Client: The target is nitrogen regulatory protein P-II: MNEEPNVLITAFIKPNMEGHVVKALHDLPEFPGFTIDRIRGQGRGRGAGGQFHATEYNFSYQEHLQMQIVCREAISGEICSRIARAAWTGSKGDGIIFTQVVKNFLRIRTDGKQGGAPE

The starting nanobody is: QVQLQESGGGLVEAGGSLRLSCLGSGLFNSLNFNGWFRQAPGKEREFVASISRDGRDTNYADSVKGRFTISRDNAKNTVYLQMSSLKPEDTAVYYCAGRKLFRPPVWGQGTQVTVSS

Backbone model:
């Protein structure tokens, strides 16, 4: 069992912020890699004045990107900070970021060593 | 707990300059990044600029790129917004903000900037 925990970071960000977030992550000294998926969803809140009004004819989803990163816990705070700052516009739909503990990690291709941190 | 207080607002002629300051108290250095937002009468609050804790990474709204510069002095617990080439459209209440990861933003009370033509 690895004593240093691995963390899964999940971020939902606006599609037009993809470039900013990717650049912020590539500036890391030790880049962990990431995966991206296109997702659709509907946010919880609506502001006064600019809110979405759902009807049976006006029901729509907001597109986001789901970004996932597995990394050692020690660097997860810096990664989360870079994503959050780079994706921050102050408008509704900026998205969310959350983390989960990764109990076990295995690289499918092994070069003679087993287990260990993703980076 | 963190408290933020803006200063440096005022009335300035178009083309002029102002420097806003945001003084932090409490656990200011625990914030992961800071930013400036503004709100004109009748409009929603909008992003202006953001800066990382170490000051090395910044972002700007397109409407202010090349005219505004965000910076910080961590020894003084202060974030700055240097505004140049001011336009009447920059008239707004400017808010300092700070964010600790996984917490809501902390906001200052705001400082009025008025740009006359």
């Amino acid at each position: 069992m690895n004593e240093e925990p691995n963390v899964l970071i999940t971020a939902f960000i606006k599609p037009n912020m993809e470039g900013h977030v990717v650049k912020a992550l590539h500036d890391l000294p030790e880049f962990p890699g990431f995966t991206i998926d296109r997702i659709r969803g509907q946010g919880r809140g609506r502001g006064a004045g600019g809110q979405f009004h759902a009807t049976e004819y006006n029901f729509s989803y907001q597109e986001h990107l789901q970004m996932q990163i597995v990394c050692r816990e020690a660097i997860s705070g810096e990664i989360c900070s870079r994503i959050a700052r780079a994706a921050w516009t102050g408008s509704k739909g900026d998205g969310i970021i959350f983390t989960q503990v990764v109990k076990n990690f295995l690289r499918i291709r092994t070069d003679g060593k087993q287990g260990g941190a993703p980076e | 707990q963190v408290q933020l207080q803006e200063s440096g607002g005022g009335l300035v002629e178009a083309g002029g300059s102002l420097r806003l300051s945001c003084l932090g108290s409490g656990l200011f250095n625990s914030l992961n990044f800071n930013g400036w937002f503004r709100q004109a009468p009748g409009k929603e609050r909008e992003f202006v600029a953001s800066i990382s804790r170490d000051g090395r990474d910044t972002n700007y709204a397109d409407s202010v790129k090349g005219r505004f510069t965000i910076s910080r002095d961590n020894a003084k617990n202060t974030v700055y917004l240097q505004m140049s080439s001011l336009k009447p459209e920059d008239t707004a209440v400017y808010y300092c903000a700070g964010r600790k990861l996984f917490r809501p933003p902390v906001w200052g009370q705001g400082t009025q900037v008025t740009v006359s033509s």

Consultant: Every structure and outcome here is predicted from models of the complex, not measured.

Client: Numbering sequentially along each chain, what comes of valine in place of the binder's Phe33, with asparagine in place of Ser50?

Consultant: The predicted effect is negative, so the starting design remains the current lead. Phe33, in CDR1, rests against the target's Ala84, Arg85 and Trp88, while Ser50, in CDR2, grazes Arg85. The variant cannot be placed reliably, and either mutation could be responsible.

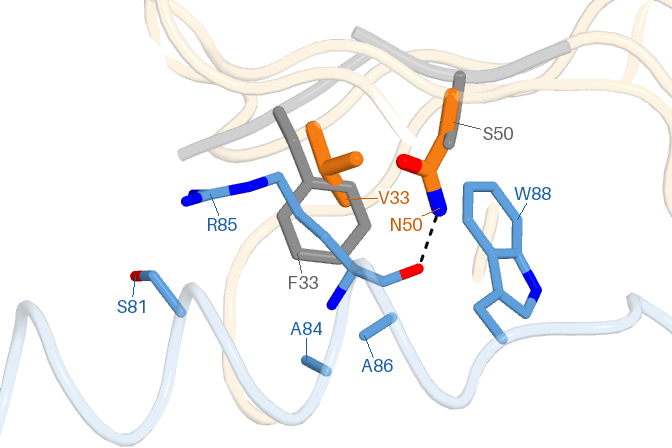
Valine in place of Phe33 and asparagine in place of Ser50, with old side chains gray, new ones orange, and target residues including Arg85 and Trp88 blue. Throughout, dashed lines are the polar contacts of just the one model drawn; some don't hold up in repeat predictions, and the text doesn't count them.

Client: And isoleucine in place of Phe33, with tryptophan in place of Asn59?

Consultant: Computed binding goes down, and neither is kept. Asn59, in CDR2, lightly touches the target's Arg85 and Ala86; the new contacts are uncertain. Isoleucine may lack the broad face of the Phe33 ring, though tryptophan could also contribute.

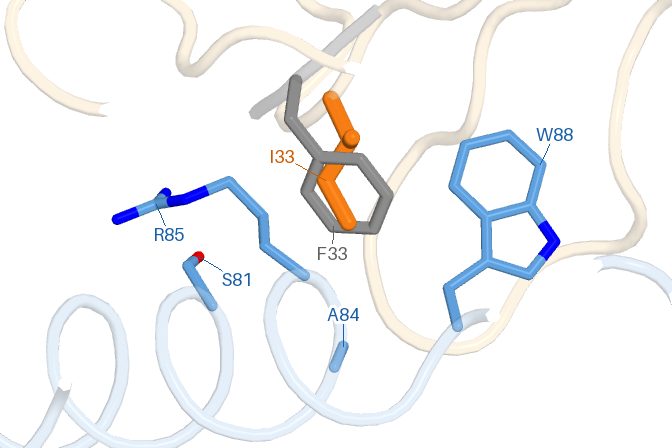
Isoleucine in place of Phe33, with the target's Ala84, Arg85 and Trp88.

Client: What about tyrosine in place of Asn59 and valine in place of Leu101?

Consultant: Computed binding is essentially unchanged, so the current lead stays. Tyrosine lies more fully against the target's Arg85 and Ala86, while valine, in CDR3, keeps leucine's contacts with the target's Cys80 and Ser81. Both may be neutral, or their effects may cancel.

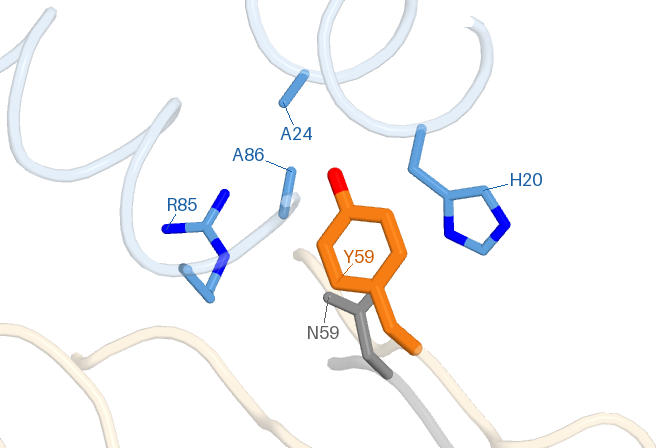
Tyrosine in place of Asn59, with the target's His20, Ala24, Arg85 and Ala86.

Client: Glutamate in place of Ile51, with arginine in place of Phe102?

Consultant: This pair is predicted to impair binding and is dropped. Ile51, in CDR2, only skims the target's Arg85, while Phe102, in CDR3, leans on the target's Cys80. No dependable arrangement emerges afterward; charge may be unwelcome at either hydrophobic position.

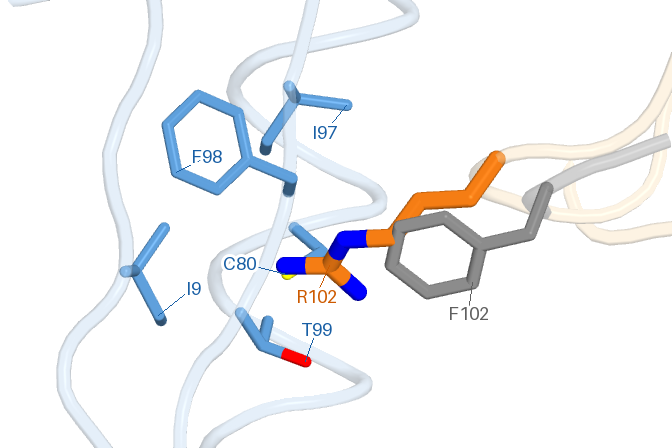
Arginine in place of Phe102, overlaid on the earlier design's pose, with the target's Cys80, Ile97 and Phe98.

Client: What does valine in place of the binder's Arg99 do?

Consultant: The modelled interface improves, making this the current lead. Arginine at this CDR3 position hardly meets the target's Trp88, whereas valine sits against it. A compact hydrophobic side chain probably suits the indole ring better than a long, charged one.

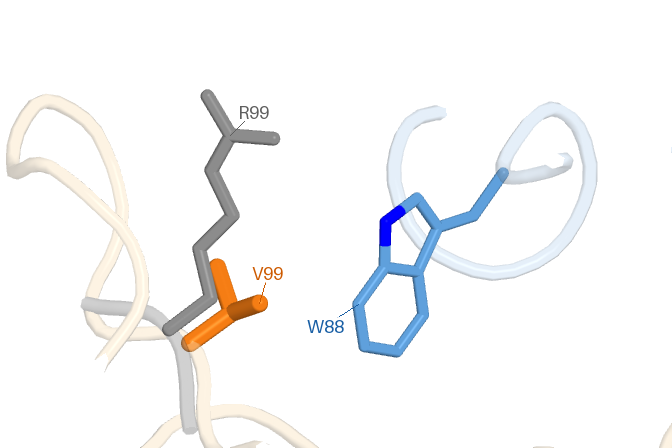
Valine in place of Arg99, with the target's Trp88.

Client: From there, methionine in place of Val99 and alanine in place of Pro105?

Consultant: The predicted effect is neutral, and neither carries forward. Methionine preserves the contact with the target's Trp88, suggesting that another hydrophobic shape can serve. At CDR3 position 105, neither proline nor alanine consistently reaches the target.

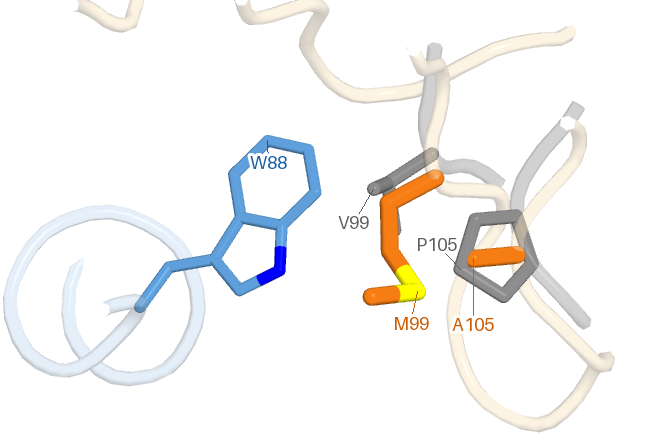
Methionine in place of Val99 and alanine in place of Pro105, with the target's Trp88.

Client: How does valine in place of Phe102 fare?

Consultant: Computed binding goes down sharply, so phenylalanine stays. In the current lead it only brushes the target's Cys80 and Ile97, which hardly explains so large a loss. The variant has no trustworthy placement, but valine may be too short for that patch.

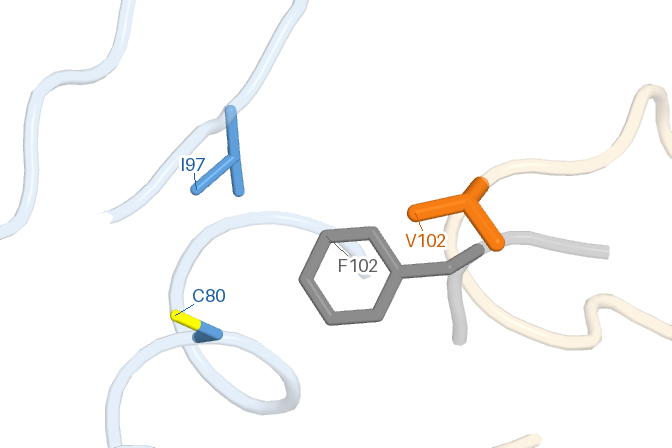
Valine in place of Phe102, with the target's Cys80 and Ile97.

Client: And asparagine in place of Asp57?

Consultant: Computed binding holds about level, and aspartate is retained. In CDR2, it forms a salt bridge with the target's Arg82 but lies near the target's negative Asp27. Asparagine just grazes Arg82 and Arg85, so losing both an attraction and a repulsion may balance out.

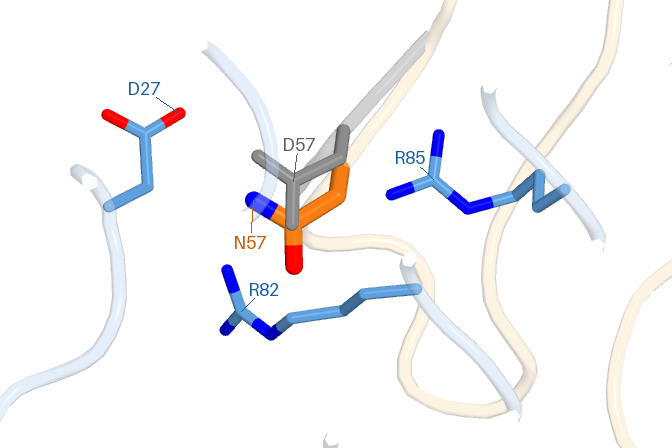
Asparagine in place of Asp57, with the target's Asp27, Arg82 and Arg85.

Client: What about isoleucine in place of Leu101 and leucine in place of Phe102?

Consultant: The modelled interface deteriorates greatly, and both are discarded. The original pair meets the target's Cys80, Ser81 and, faintly, Ile97; the replacements leave the complex uncertain. Both are hydrophobic, so shape or aromatic character seems to matter, though this trial cannot separate the mutations.

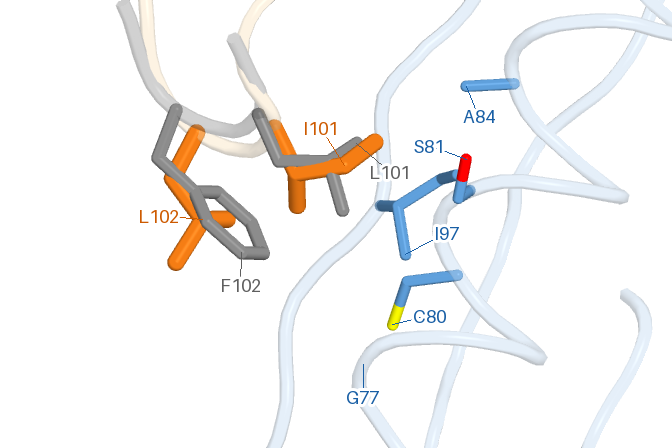
Isoleucine in place of Leu101 and leucine in place of Phe102, with the target's Cys80, Ser81 and Ile97.

Client: Glutamate in place of Val99?

Consultant: The predicted effect is strongly negative, so valine remains. Its contact with the target's Trp88 gives way to an unresolved binding arrangement. Burying a carboxylate against that ring would probably cost favorable interactions with water.

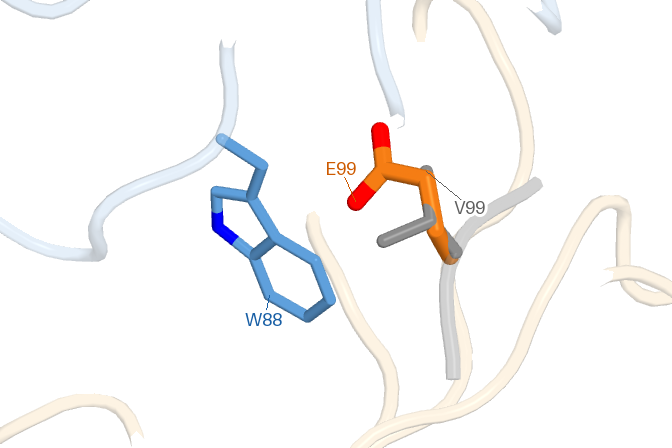
Glutamate in place of Val99, with the target's Trp88.

Client: What follows from valine in place of Ile51 and tryptophan in place of Phe102?

Consultant: Computed binding goes up, and both enter the current lead. Position 51 still only skims the target's Arg85, while tryptophan turns glancing contacts with the target's Cys80 and Ile97 into close packing. Its larger ring is a plausible explanation, although neither mutation is tested alone.

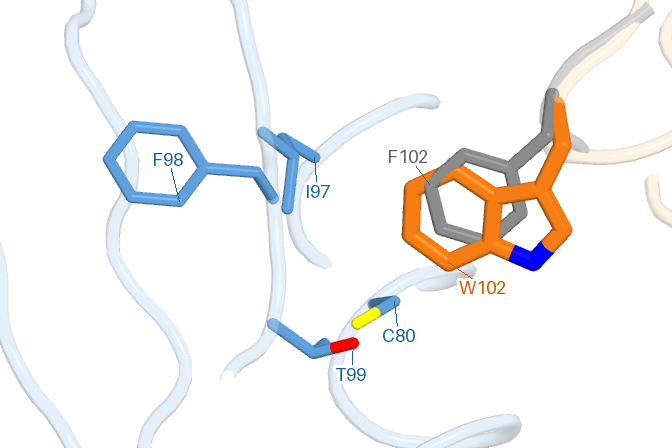
Tryptophan in place of Phe102, with the target's Cys80, Ile97, Phe98 and Thr99.

Client: And tyrosine in place of Asn59, with asparagine in place of Leu101?

Consultant: These are predicted to impair binding severely, and neither stays. The light touch on the target's Arg85 and Ala86 and the packing against Cys80 and Ser81 can no longer be traced reliably. Since tyrosine is tolerated alongside Val101, suspicion falls on making position 101 polar.

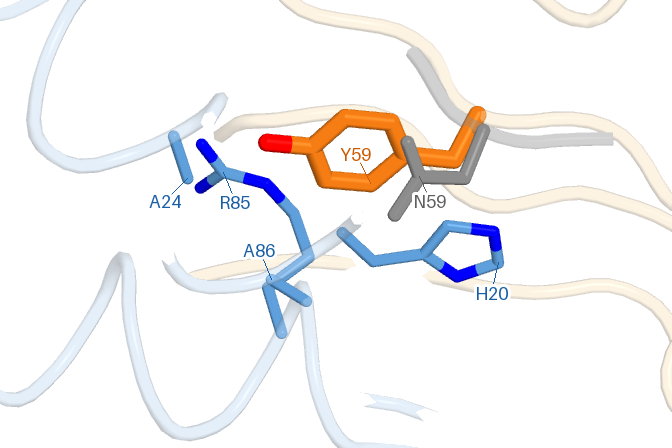
Tyrosine in place of Asn59, with the target's Arg85 and Ala86.

Client: How about threonine in place of Val99?

Consultant: Computed binding goes down steeply, leaving the current lead unchanged. Threonine resembles valine in shape but trades a methyl for a hydroxyl, and no convincing complex results. This suggests the contact with the target's Trp88 needs a nonpolar surface.

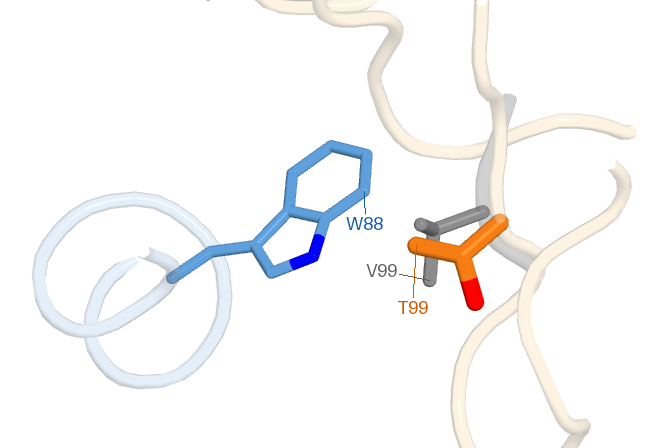
Threonine in place of Val99, with the target's Trp88.

Client: Isoleucine in place of Phe33, with valine in place of Trp102?

Consultant: The predicted effect is heavily negative, so both rings stay. One covers the target's Ala84, Arg85 and Trp88, the other its Cys80 and Ile97. Without them the binder's position is uncertain, plausibly because smaller branched side chains cannot cover those surfaces.

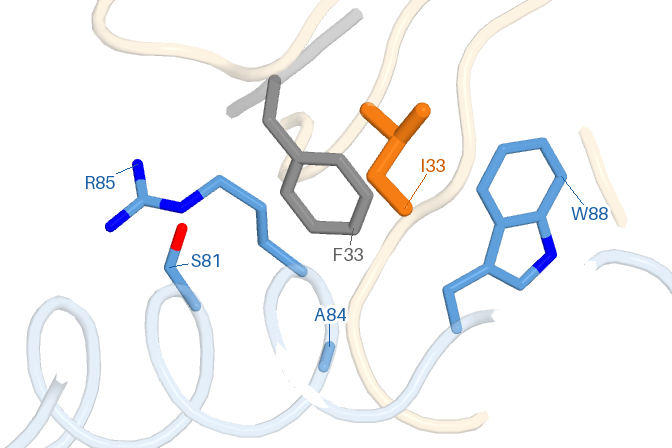
Isoleucine in place of Phe33, with the target's Ser81, Ala84, Arg85 and Trp88.

Client: What about glycine in place of both Ser52 and Asn59?

Consultant: The predicted effect is positive, and both join the current lead. These CDR2 positions still scarcely touch the target's Arg85, and position 59 loses its faint contact with Ala86. Nearby, however, the binder's Ser50 gains a hydrogen bond to Arg85, and its Asp57 settles against the target's Arg82 and Arg85, no longer close to Asp27. The glycines may give their neighbors room or flexibility to fit.

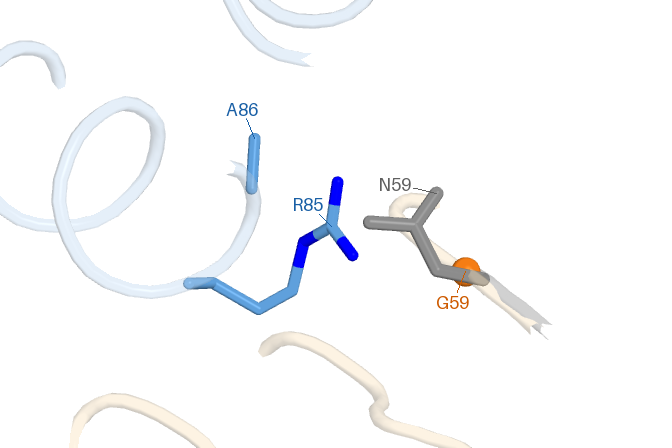
Glycine in place of Asn59, with the target's Arg85 and Ala86.

Client: And isoleucine in place of Asn32, with methionine in place of Phe33?

Consultant: The modelled interface deteriorates badly, and neither is adopted. Asn32, in CDR1, brushes the target's Ser81, while Phe33 lies against Ala84, Arg85 and Trp88. The new contacts are unclear; flexible methionine may substitute poorly for a flat ring, but isoleucine could share the blame.

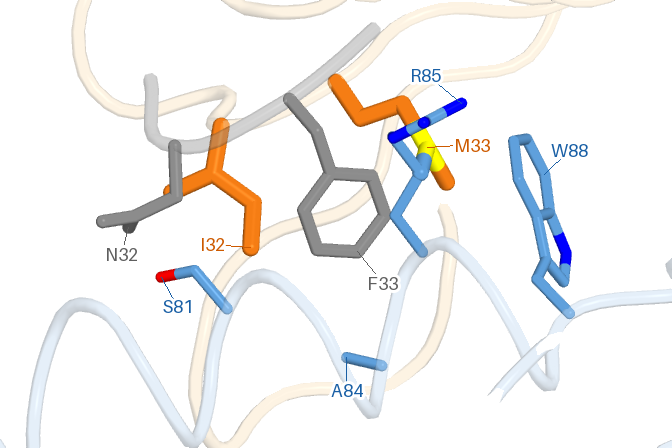
Methionine in place of Phe33 and isoleucine in place of Asn32, with the target's Ser81, Ala84, Arg85 and Trp88.

Client: Which design comes out best overall?

Consultant: The one carrying Val51, Gly52, Gly59, Val99 and Trp102. Its predicted binding is far better than the starting design's, and its interface is modelled with confidence: QVQLQESGGGLVEAGGSLRLSCLGSGLFNSLNFNGWFRQAPGKEREFVASVGRDGRDTGYADSVKGRFTISRDNAKNTVYLQMSSLKPEDTAVYYCAGVKLWRPPVWGQGTQVTVSS

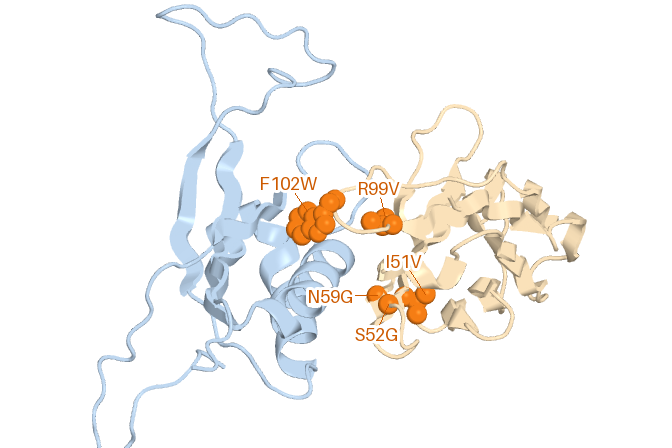
The final complex, with the target pale blue, the binder pale orange, and side chains that differ from the start as orange spheres.

Client: So what does this target want from a binder?

Consultant: The predictions favor hydrophobic cover for two patches. Around the target's Trp88 sit the binder's Phe33, Phe37, Ala97 and Val99, with framework residues Phe37 and Phe47 meeting the target's Thr89. Binder position 99 does best with valine or apparently methionine. Every variant lacking Phe33 fares worse, though each carries a second mutation.

Around the target's Cys80, they favor leucine or apparently valine at binder position 101 and a large aromatic at 102, where tryptophan also reaches the target's Ile97 and Thr99.

The target's Arg85 supplies the polar anchor, through a hydrogen bond with the binder's Ser50, plus a salt bridge and backbone hydrogen bond with its Asp57. The paired glycines at 52 and 59 seem to help this fit.

The predictions argue against charged or polar side chains at binder position 99 and, less directly, at 101 and 102, and against trading the rings at 33 and 102 for aliphatic side chains.